The target is a PEP-utilizing protein from Mycobacteriales, or possibly one domain of it: MARRRAEQRRLAGIVPPTVFSGSWEPSPSSAAALAAGDTLRGVGVCGGRVRGRVRIVRPETIDDLQPGEILVAEVTDVGYTAAFCYAAAVVTELGGPMSHAAVVAREFGFPCVVDAQGATRFLPPGALVEVDGATGEIHVVELASEDGPALPGSDLSR

The starting design is a 65-residue minibinder: SRKEYIEYLDKRLKELLEKILELYKKMEKNKKYSKEDEKEYKRLKKEFRKVRKEFLKQPAELAQQ

Predicted complex (target, then binder):
């Protein structure tokens, strides 16, 4: 009995948790992206709580980040540091308490969550989220209105 | 003008960040820094945070007209 329970715990550790809604449980039906009300959890490494629009950033798109957005990336390095001027918070899929993102966030005093597995796939681009850098929770407040980034100065979509 | 002010803040942020990154690399890599370097680093961080807060307020101020 104890051996089987320990074995189940180790096997559960092999399949890392990615997404939950309200309570902890895997949700294969949400493999694409989270909905409003869903939460993604990582490791909180710099406290604070802010809201902002999700911007998924890759090395070639770092300059696309707009002021006040939530920077979401697989990992950051020195090439990303300029983007921290504009990010309201930073979320990375990889990294730990001593990662580049964590160290810089503490020095500049903005909320940061690392080890948020699947963040670049599960956090909907343009969604309004609330990042809690103390708890490591990223809560989806609302999705983007037209399934994409806001259309600046274009209500007619022309 | 408002546009010139935003551009000034942006330029100021980039200059501060470059100086901070130079000191940060020194601290992370070699831990070779003087007491004066530490004081400068703290001053730059404080100024960066202040300018950054002001810069990030600009979109909200523009939305209000």
């Amino acid at each position: 009995m104890a051996r089987r329970r320990a074995e189940q715990r180790r096997l559960a550790g092999i399949v890392p948790p990615t997404v939950f809604s309200g309570s902890w449980e895997p949700s294969p039906s949400s493999a694409a992206a989270l909905a409003a009300g869903d939460t993604l959890r990582g490791v909180g490494v710099c406290g604070g709580r802010v809201r902002g629009r999700v911007r998924i950033v890759r090395p070639e798109t770092i300059d696309d980040l707009q002021p006040g957005e939530i920077l979401v990336a697989e990992v950051t390095d020195v090439g990303y540091t300029a983007a921290f001027c504009y990010a309201a918070a930073v979320v990375t899929e990889l990294g730990g308490p001593m990662s580049h993102a964590a160290v810089v966030a503490r020095e500049f005093g903005f909320p940061c969550v690392v080890d948020a597995q699947g963040a670049t796939r599960f956090l909907p681009p343009g969604a309004l989220v609330e990042v809690d850098g103390a708890t490591g929770e990223i809560h989806v407040v609302e999705l983007a209105s037209e399934d994409g980034p806001a259309l600046p100065g274009s209500d007619l979509s022309r | 003008s408002r546009k010139e002010y935003i551009e000034y803040l942006d330029k100021r942020l980039k200059e501060l960040l470059e100086k901070i990154l130079e000191l940060y690399k020194k601290m992370e890599k070699n831990k070779k820094y003087s007491k004066e370097d530490e004081k400068e680093y703290k001053r730059l961080k404080k100024e960066f945070r202040k300018v950054r807060k002001e810069f990030l307020k600009q979109p909200a101020e523009l939305a209000q007209q």

The target site combines helical residues (Thr81, Phe84, Cys85, Tyr86, Val103, Arg106, Glu107 and Phe108) with loop residues (Pro67, Gly68, Ala87, Ala88, Gly109 and Phe110). Every verdict on binding, like every structure, comes from a computed prediction and not from a measurement. Each step makes one or more swaps in the baseline, the best design so far. The first baseline is the starting design, which cannot be placed reliably on the target.

What happens with D10S/K25E in the binder's first helix together with K45L/F55A in its second? None of the old residues has a dependable contact. The set is predicted to weaken binding and is dropped. The binder still has no settled position, so contacts cannot explain the result.

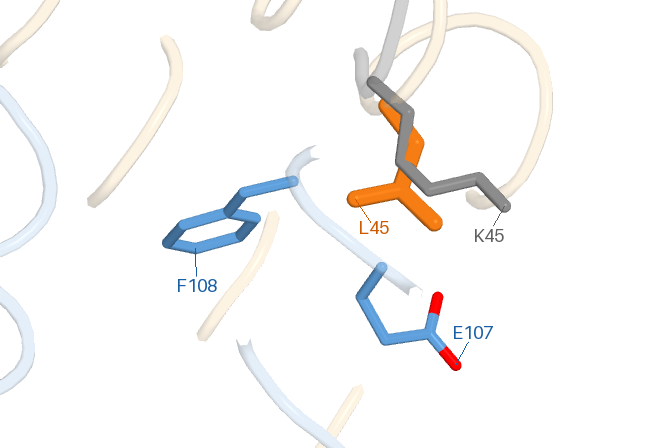
K45L near target Glu107 and Phe108, with the old side chain gray, the new one orange and target residues blue. In every panel, a dashed line is a polar contact in that particular model; the description keeps to bonds found in a majority of the models.

What does I20V do? It trims one carbon from Ile20, a first-helix residue with no identifiable partner. Predicted binding is improved, and the swap enters the baseline. Val20 rests against target Phe108, and the smaller hydrophobic side chain may let the helix settle closer to that ring.

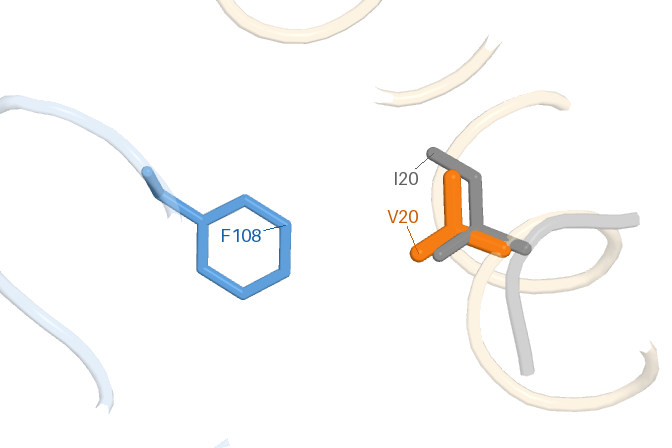
I20V beside target Phe108, with the two designs overlaid.

How does L17M/R52K/L56F/P59S fare? In the first helix, Leu17 touches target Ala82 and Cys85. In the second, Arg52 hydrogen-bonds to the target backbone at Phe84, Cys85 and Ala87 and leans on Cys85 and Phe110. Binder Leu56 meets target Pro67 and Tyr86, while Pro59 has no regular partner. The combination is predicted to strengthen binding, and all four swaps are kept.

The binder shifts. Met17 now lies among target Thr81, Phe84, Cys85 and Phe108, and Lys52 keeps the backbone bonds to Phe84 and Ala87. Phe56 spreads over target Pro67, Gly68, Tyr86, Ala87 and Ala88, and Ser59 reaches Pro67. Elsewhere on the binder, Asp10 and Lys14 engage target Tyr86, Leu21 moves from Thr81 to Phe108, and Arg49 loses backbone bonds to Arg106 and Glu107. Broader packing at 17 and 56 may account for the gain, but no single swap can be credited.

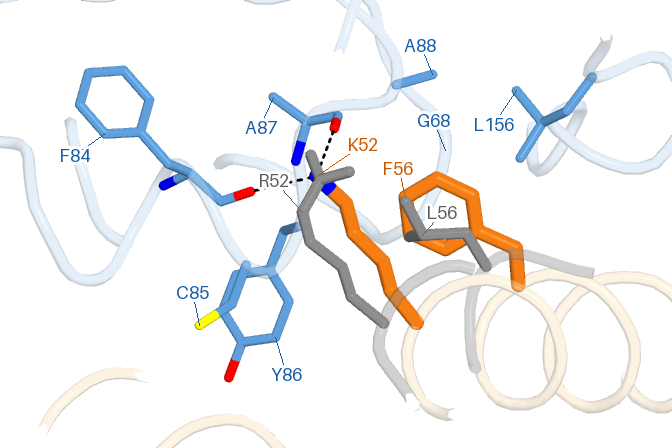
L56F/R52K with target Gly68, Leu156 and the stretch from Phe84 to Ala88.

What follows from K14F, which puts an aromatic ring where first-helix Lys14 hydrogen-bonds to target Tyr86? Predicted binding is reduced, so lysine stays. Phe14 touches target Ala82 instead. A rigid, nonpolar ring may be a poor match for a spot near the tyrosine's hydroxyl.

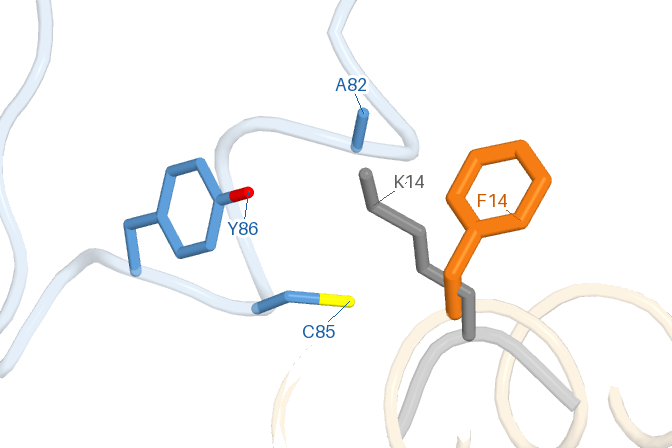
K14F beside target Ala82, Cys85 and Tyr86.

What is the effect of F48M? Second-helix Phe48 lies against target Cys85 and Phe108. The swap is predicted to weaken binding greatly and is discarded. With Met48 the binder no longer docks convincingly, which suggests that a flexible chain cannot replace the broad, flat ring here, even though both are hydrophobic.

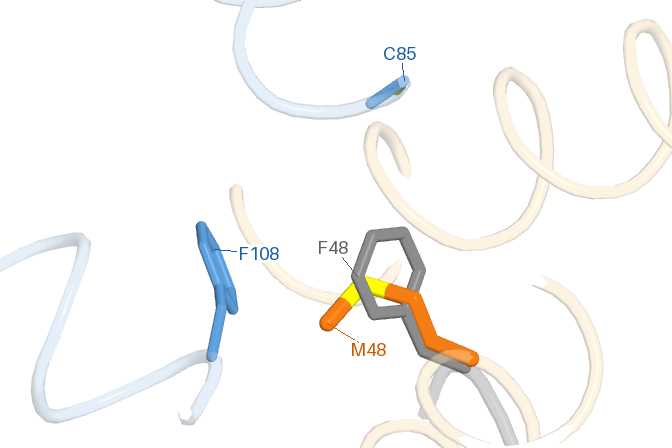
F48M beside target Cys85 and Phe108.

How does the design respond to M17H? Met17 is nestled among target Thr81, Phe84, Cys85 and Phe108. Predicted binding is sharply reduced, and methionine remains. No reliable placement survives to show new contacts. Histidine's stiff, polar ring probably cannot follow the path that a slender side chain takes through this space.

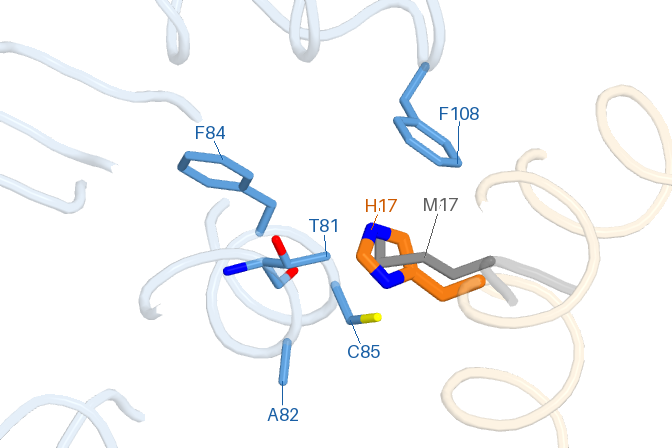
M17H among target Thr81, Ala82, Phe84, Cys85 and Phe108.

What about K53P, at a second-helix lysine with no lasting target contact? This step is predicted to strengthen binding, and Pro53 joins the baseline. The proline has no steady partner either, so the contacts leave the gain unexplained. Proline often bends or breaks a helix, and a change in shape is one possibility.

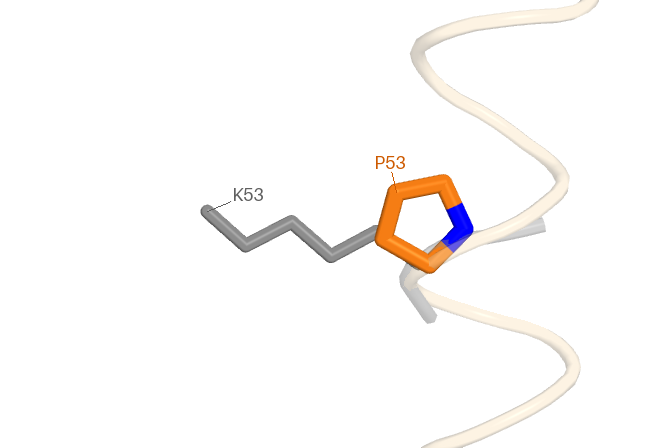
K53P, with no target residue near enough to draw.

What comes of K14Y/V20T/S59P/Q64M? Binder Lys14 touches and hydrogen-bonds to target Tyr86, Val20 meets Phe108, and Ser59 meets Pro67. Gln64, at the end of the second helix, has no consistent partner. The set is predicted to weaken binding severely, and the baseline stands. The binder can no longer be placed with confidence. A bulky ring at 14, a hydroxyl facing target Phe108 or a constrained backbone at 59 could each contribute, and this step cannot separate them.

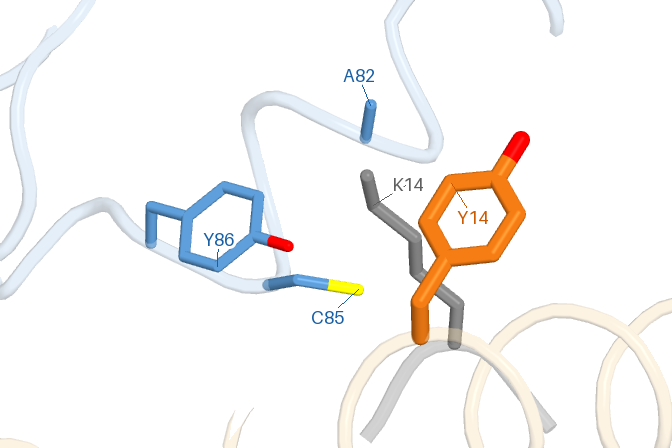
K14Y beside target Ala82, Cys85 and Tyr86.

How does Y41H/R49Y/F56M/Q64L, all in the second helix, play out? Tyr41 hydrogen-bonds to target Glu107, while Arg49 bonds to that residue's backbone and touches Phe108. Phe56 covers target Pro67, Gly68 and Tyr86 through Ala88, and Gln64 is free. Predicted binding is reduced, and none of the swaps is kept.

His41 and Tyr49 preserve their predecessors' contacts, and Leu64 only brushes target Gly153 and Ser154. Met56, however, gives up target Ala87 and Ala88, and binder Phe48 and Lys52 both lose their packing against Cys85. Thinner coverage of this patch is a plausible cause, though the blame cannot be fixed on one swap.

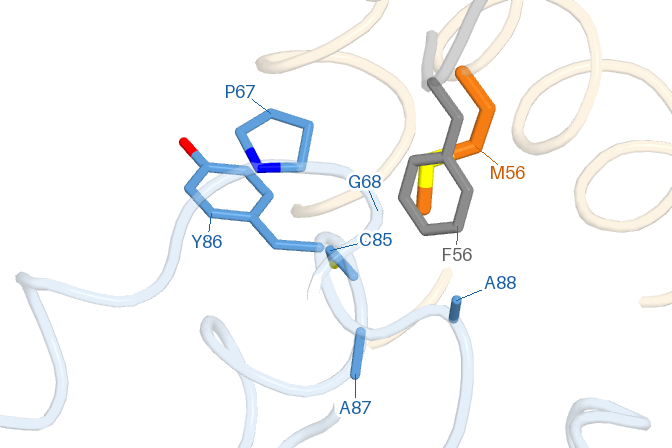
F56M with target Pro67, Gly68 and the stretch from Cys85 to Ala88.

What does reversing a charge with K14E do? Lys14 lies against target Tyr86 and hydrogen-bonds to it. The swap is predicted to weaken binding and is set aside. Glu14 leaves the tyrosine and merely grazes target Ala82 and Cys85. The negative charge may be unwelcome one helical turn from the binder's own Asp10.

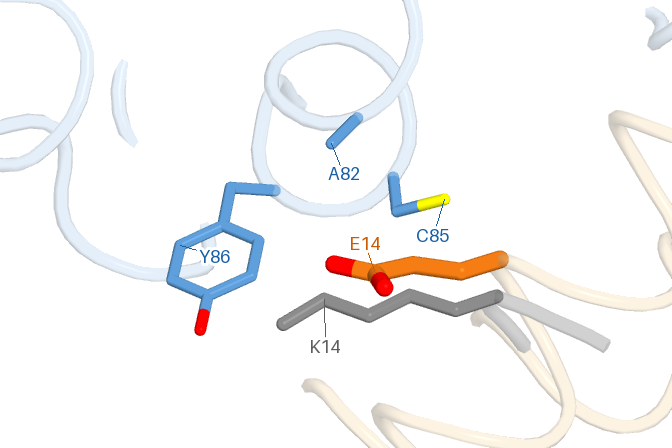
K14E beside target Ala82, Cys85 and Tyr86.

What changes with Y24K? The ring of first-helix Tyr24 rests on target Glu107. Predicted binding is improved, and Lys24 is carried forward. It keeps that contact and adds a salt bridge, while binder Val20 and Tyr41 also come to lie against Glu107. Pairing a positive side chain with the target's carboxylate is the likely benefit.

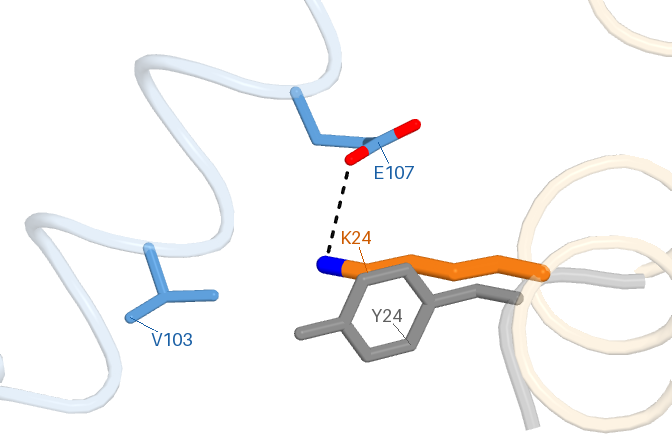
Y24K beside target Val103 and Glu107.

How does D10P turn out? Asp10, in the first helix, touches target Tyr86 and forms a hydrogen bond with it. Predicted binding is essentially unchanged, and the baseline keeps aspartate. Pro10 stays against the tyrosine without the hydrogen bond, which suggests that this bond adds little.

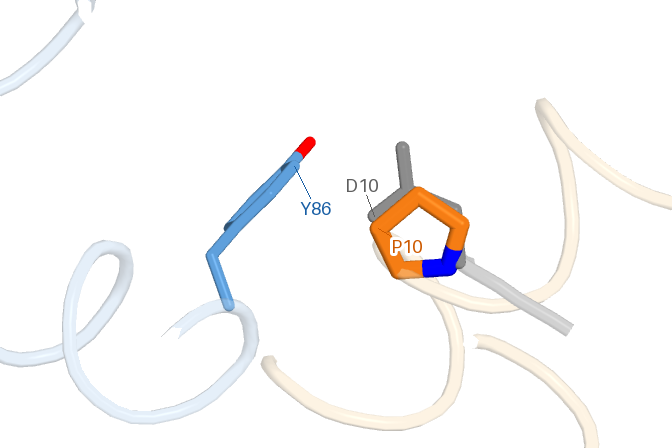
D10P beside target Tyr86.

What results from S59N, which enlarges a residue touching target Pro67? Predicted binding stays about the same, so serine is retained. Asn59 makes the same contact, and this edge of the interface seems to accept either small polar side chain.

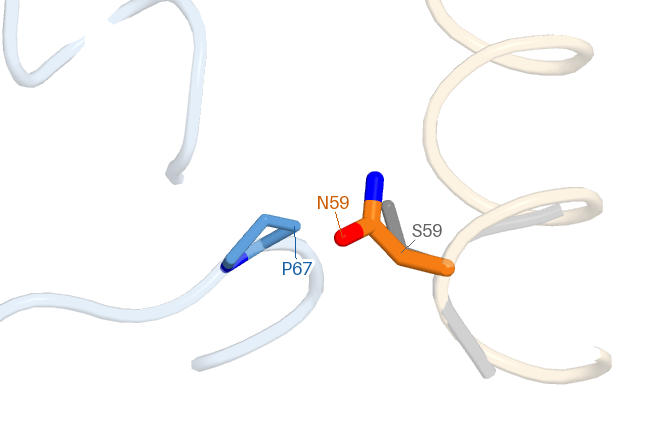
S59N beside target Pro67.

What does K39R bring? Second-helix Lys39 has no persistent contact with the target. There is little change in predicted binding, and the swap is not adopted. Arg39 also finds no partner, so exchanging one positive residue for another presumably leaves the interface as it is.

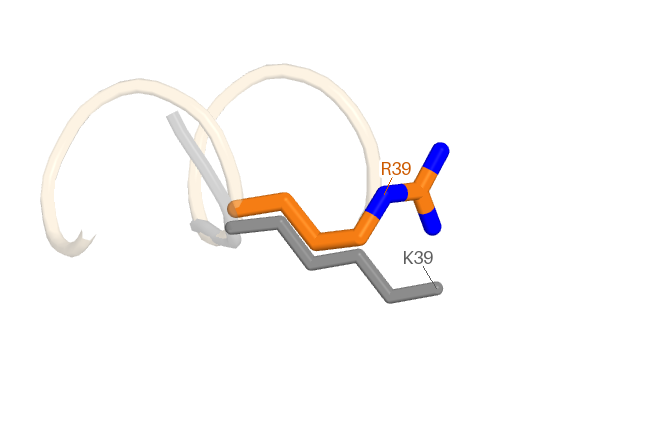
K39R, with no target residue within drawing range.

What happens when M17Q places an amide where Met17 meets target Thr81, Phe84, Cys85 and Phe108? Predicted binding holds roughly level, and methionine stays. Gln17 loses Phe84 but keeps the other partners and hydrogen-bonds to the backbone of target Thr81. Set beside histidine, this suggests that a long, flexible shape matters more here than being strictly nonpolar.

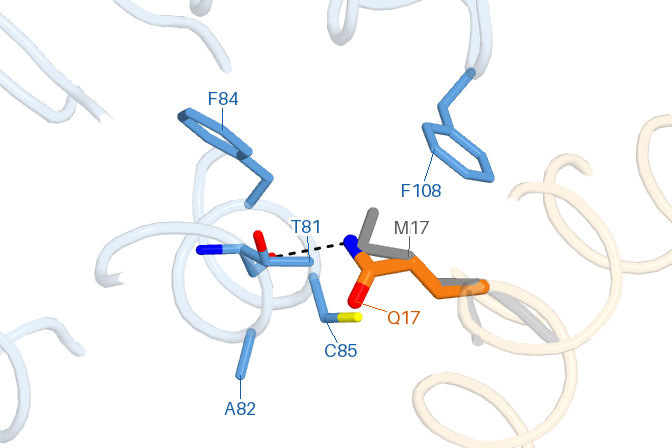
M17Q among target Thr81, Ala82, Phe84, Cys85 and Phe108.

How does K14Q fare, with a neutral amide replacing the lysine that touches and bonds to target Tyr86? The step leaves predicted binding about unchanged, and Lys14 remains. Gln14 makes only glancing contact with target Ala82, Cys85 and Tyr86. The lysine's hydrogen bond therefore looks dispensable, and the losses with phenylalanine and glutamate more likely reflect the ring or negative charge they introduce.

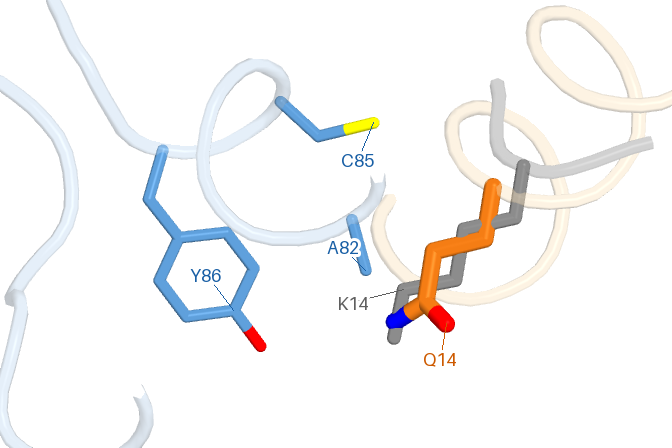
K14Q beside target Ala82, Cys85 and Tyr86.

What is the effect of K52Y? Lys52 lies along target Cys85 and hydrogen-bonds to the backbone of Phe84 and Ala87. The swap is predicted to weaken binding greatly and is rejected. Tyr52 touches target Cys85 and Phe110 and keeps the Ala87 bond, but the Phe84 bond disappears, as does one from binder Arg49 to the Phe108 backbone. The bulky ring probably cannot bridge the backbone carbonyls as lysine's flexible tip does, and it may disturb its neighbor.

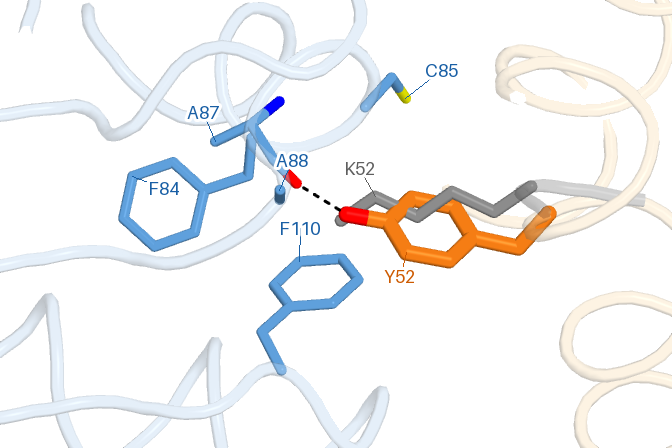
K52Y with target Phe84, Cys85, Ala87, Ala88 and Phe110.

The best design overall carries L17M/I20V/Y24K/R52K/K53P/L56F/P59S, with a confidently modelled interface and predicted binding greatly improved over the start: SRKEYIEYLDKRLKELMEKVLELKKKMEKNKKYSKEDEKEYKRLKKEFRKVKPEFFKQSAELAQQ

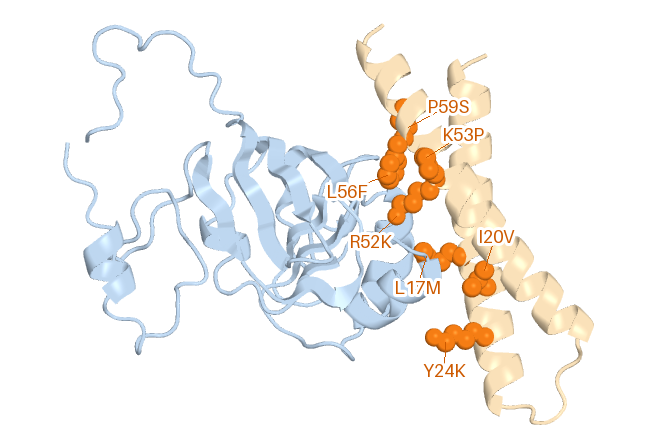
The whole final complex, with the target pale blue, the binder pale orange and side chains that differ from the start as orange spheres.

The predictions favor two helices that cover target Cys85 and Phe108 with a largely hydrophobic core. That means an aromatic ring at binder position 48, a flexible methionine or glutamine at 17, and a compact valine at 20, flanked by Leu13 and Leu21. Binder Phe55 and Phe56 extend the packing to target Pro67 and Tyr86, although neither is tested alone. Around this core, the favored polar contacts are a slender, positive hydrogen-bond donor at 52 for the target backbone at Phe84 and Ala87, and a lysine at 24 that joins binder Tyr41, Lys45 and Arg49 around target Glu107.

Binder positions 10, 39 and 59 tolerate the single swaps tried, and position 14 suits lysine or glutamine. Proline is favored at 53 for reasons the contacts do not reveal. The predictions argue against phenylalanine or glutamate at 14, and most strongly against histidine at 17, tyrosine at 52 and trading the ring at 48 for methionine.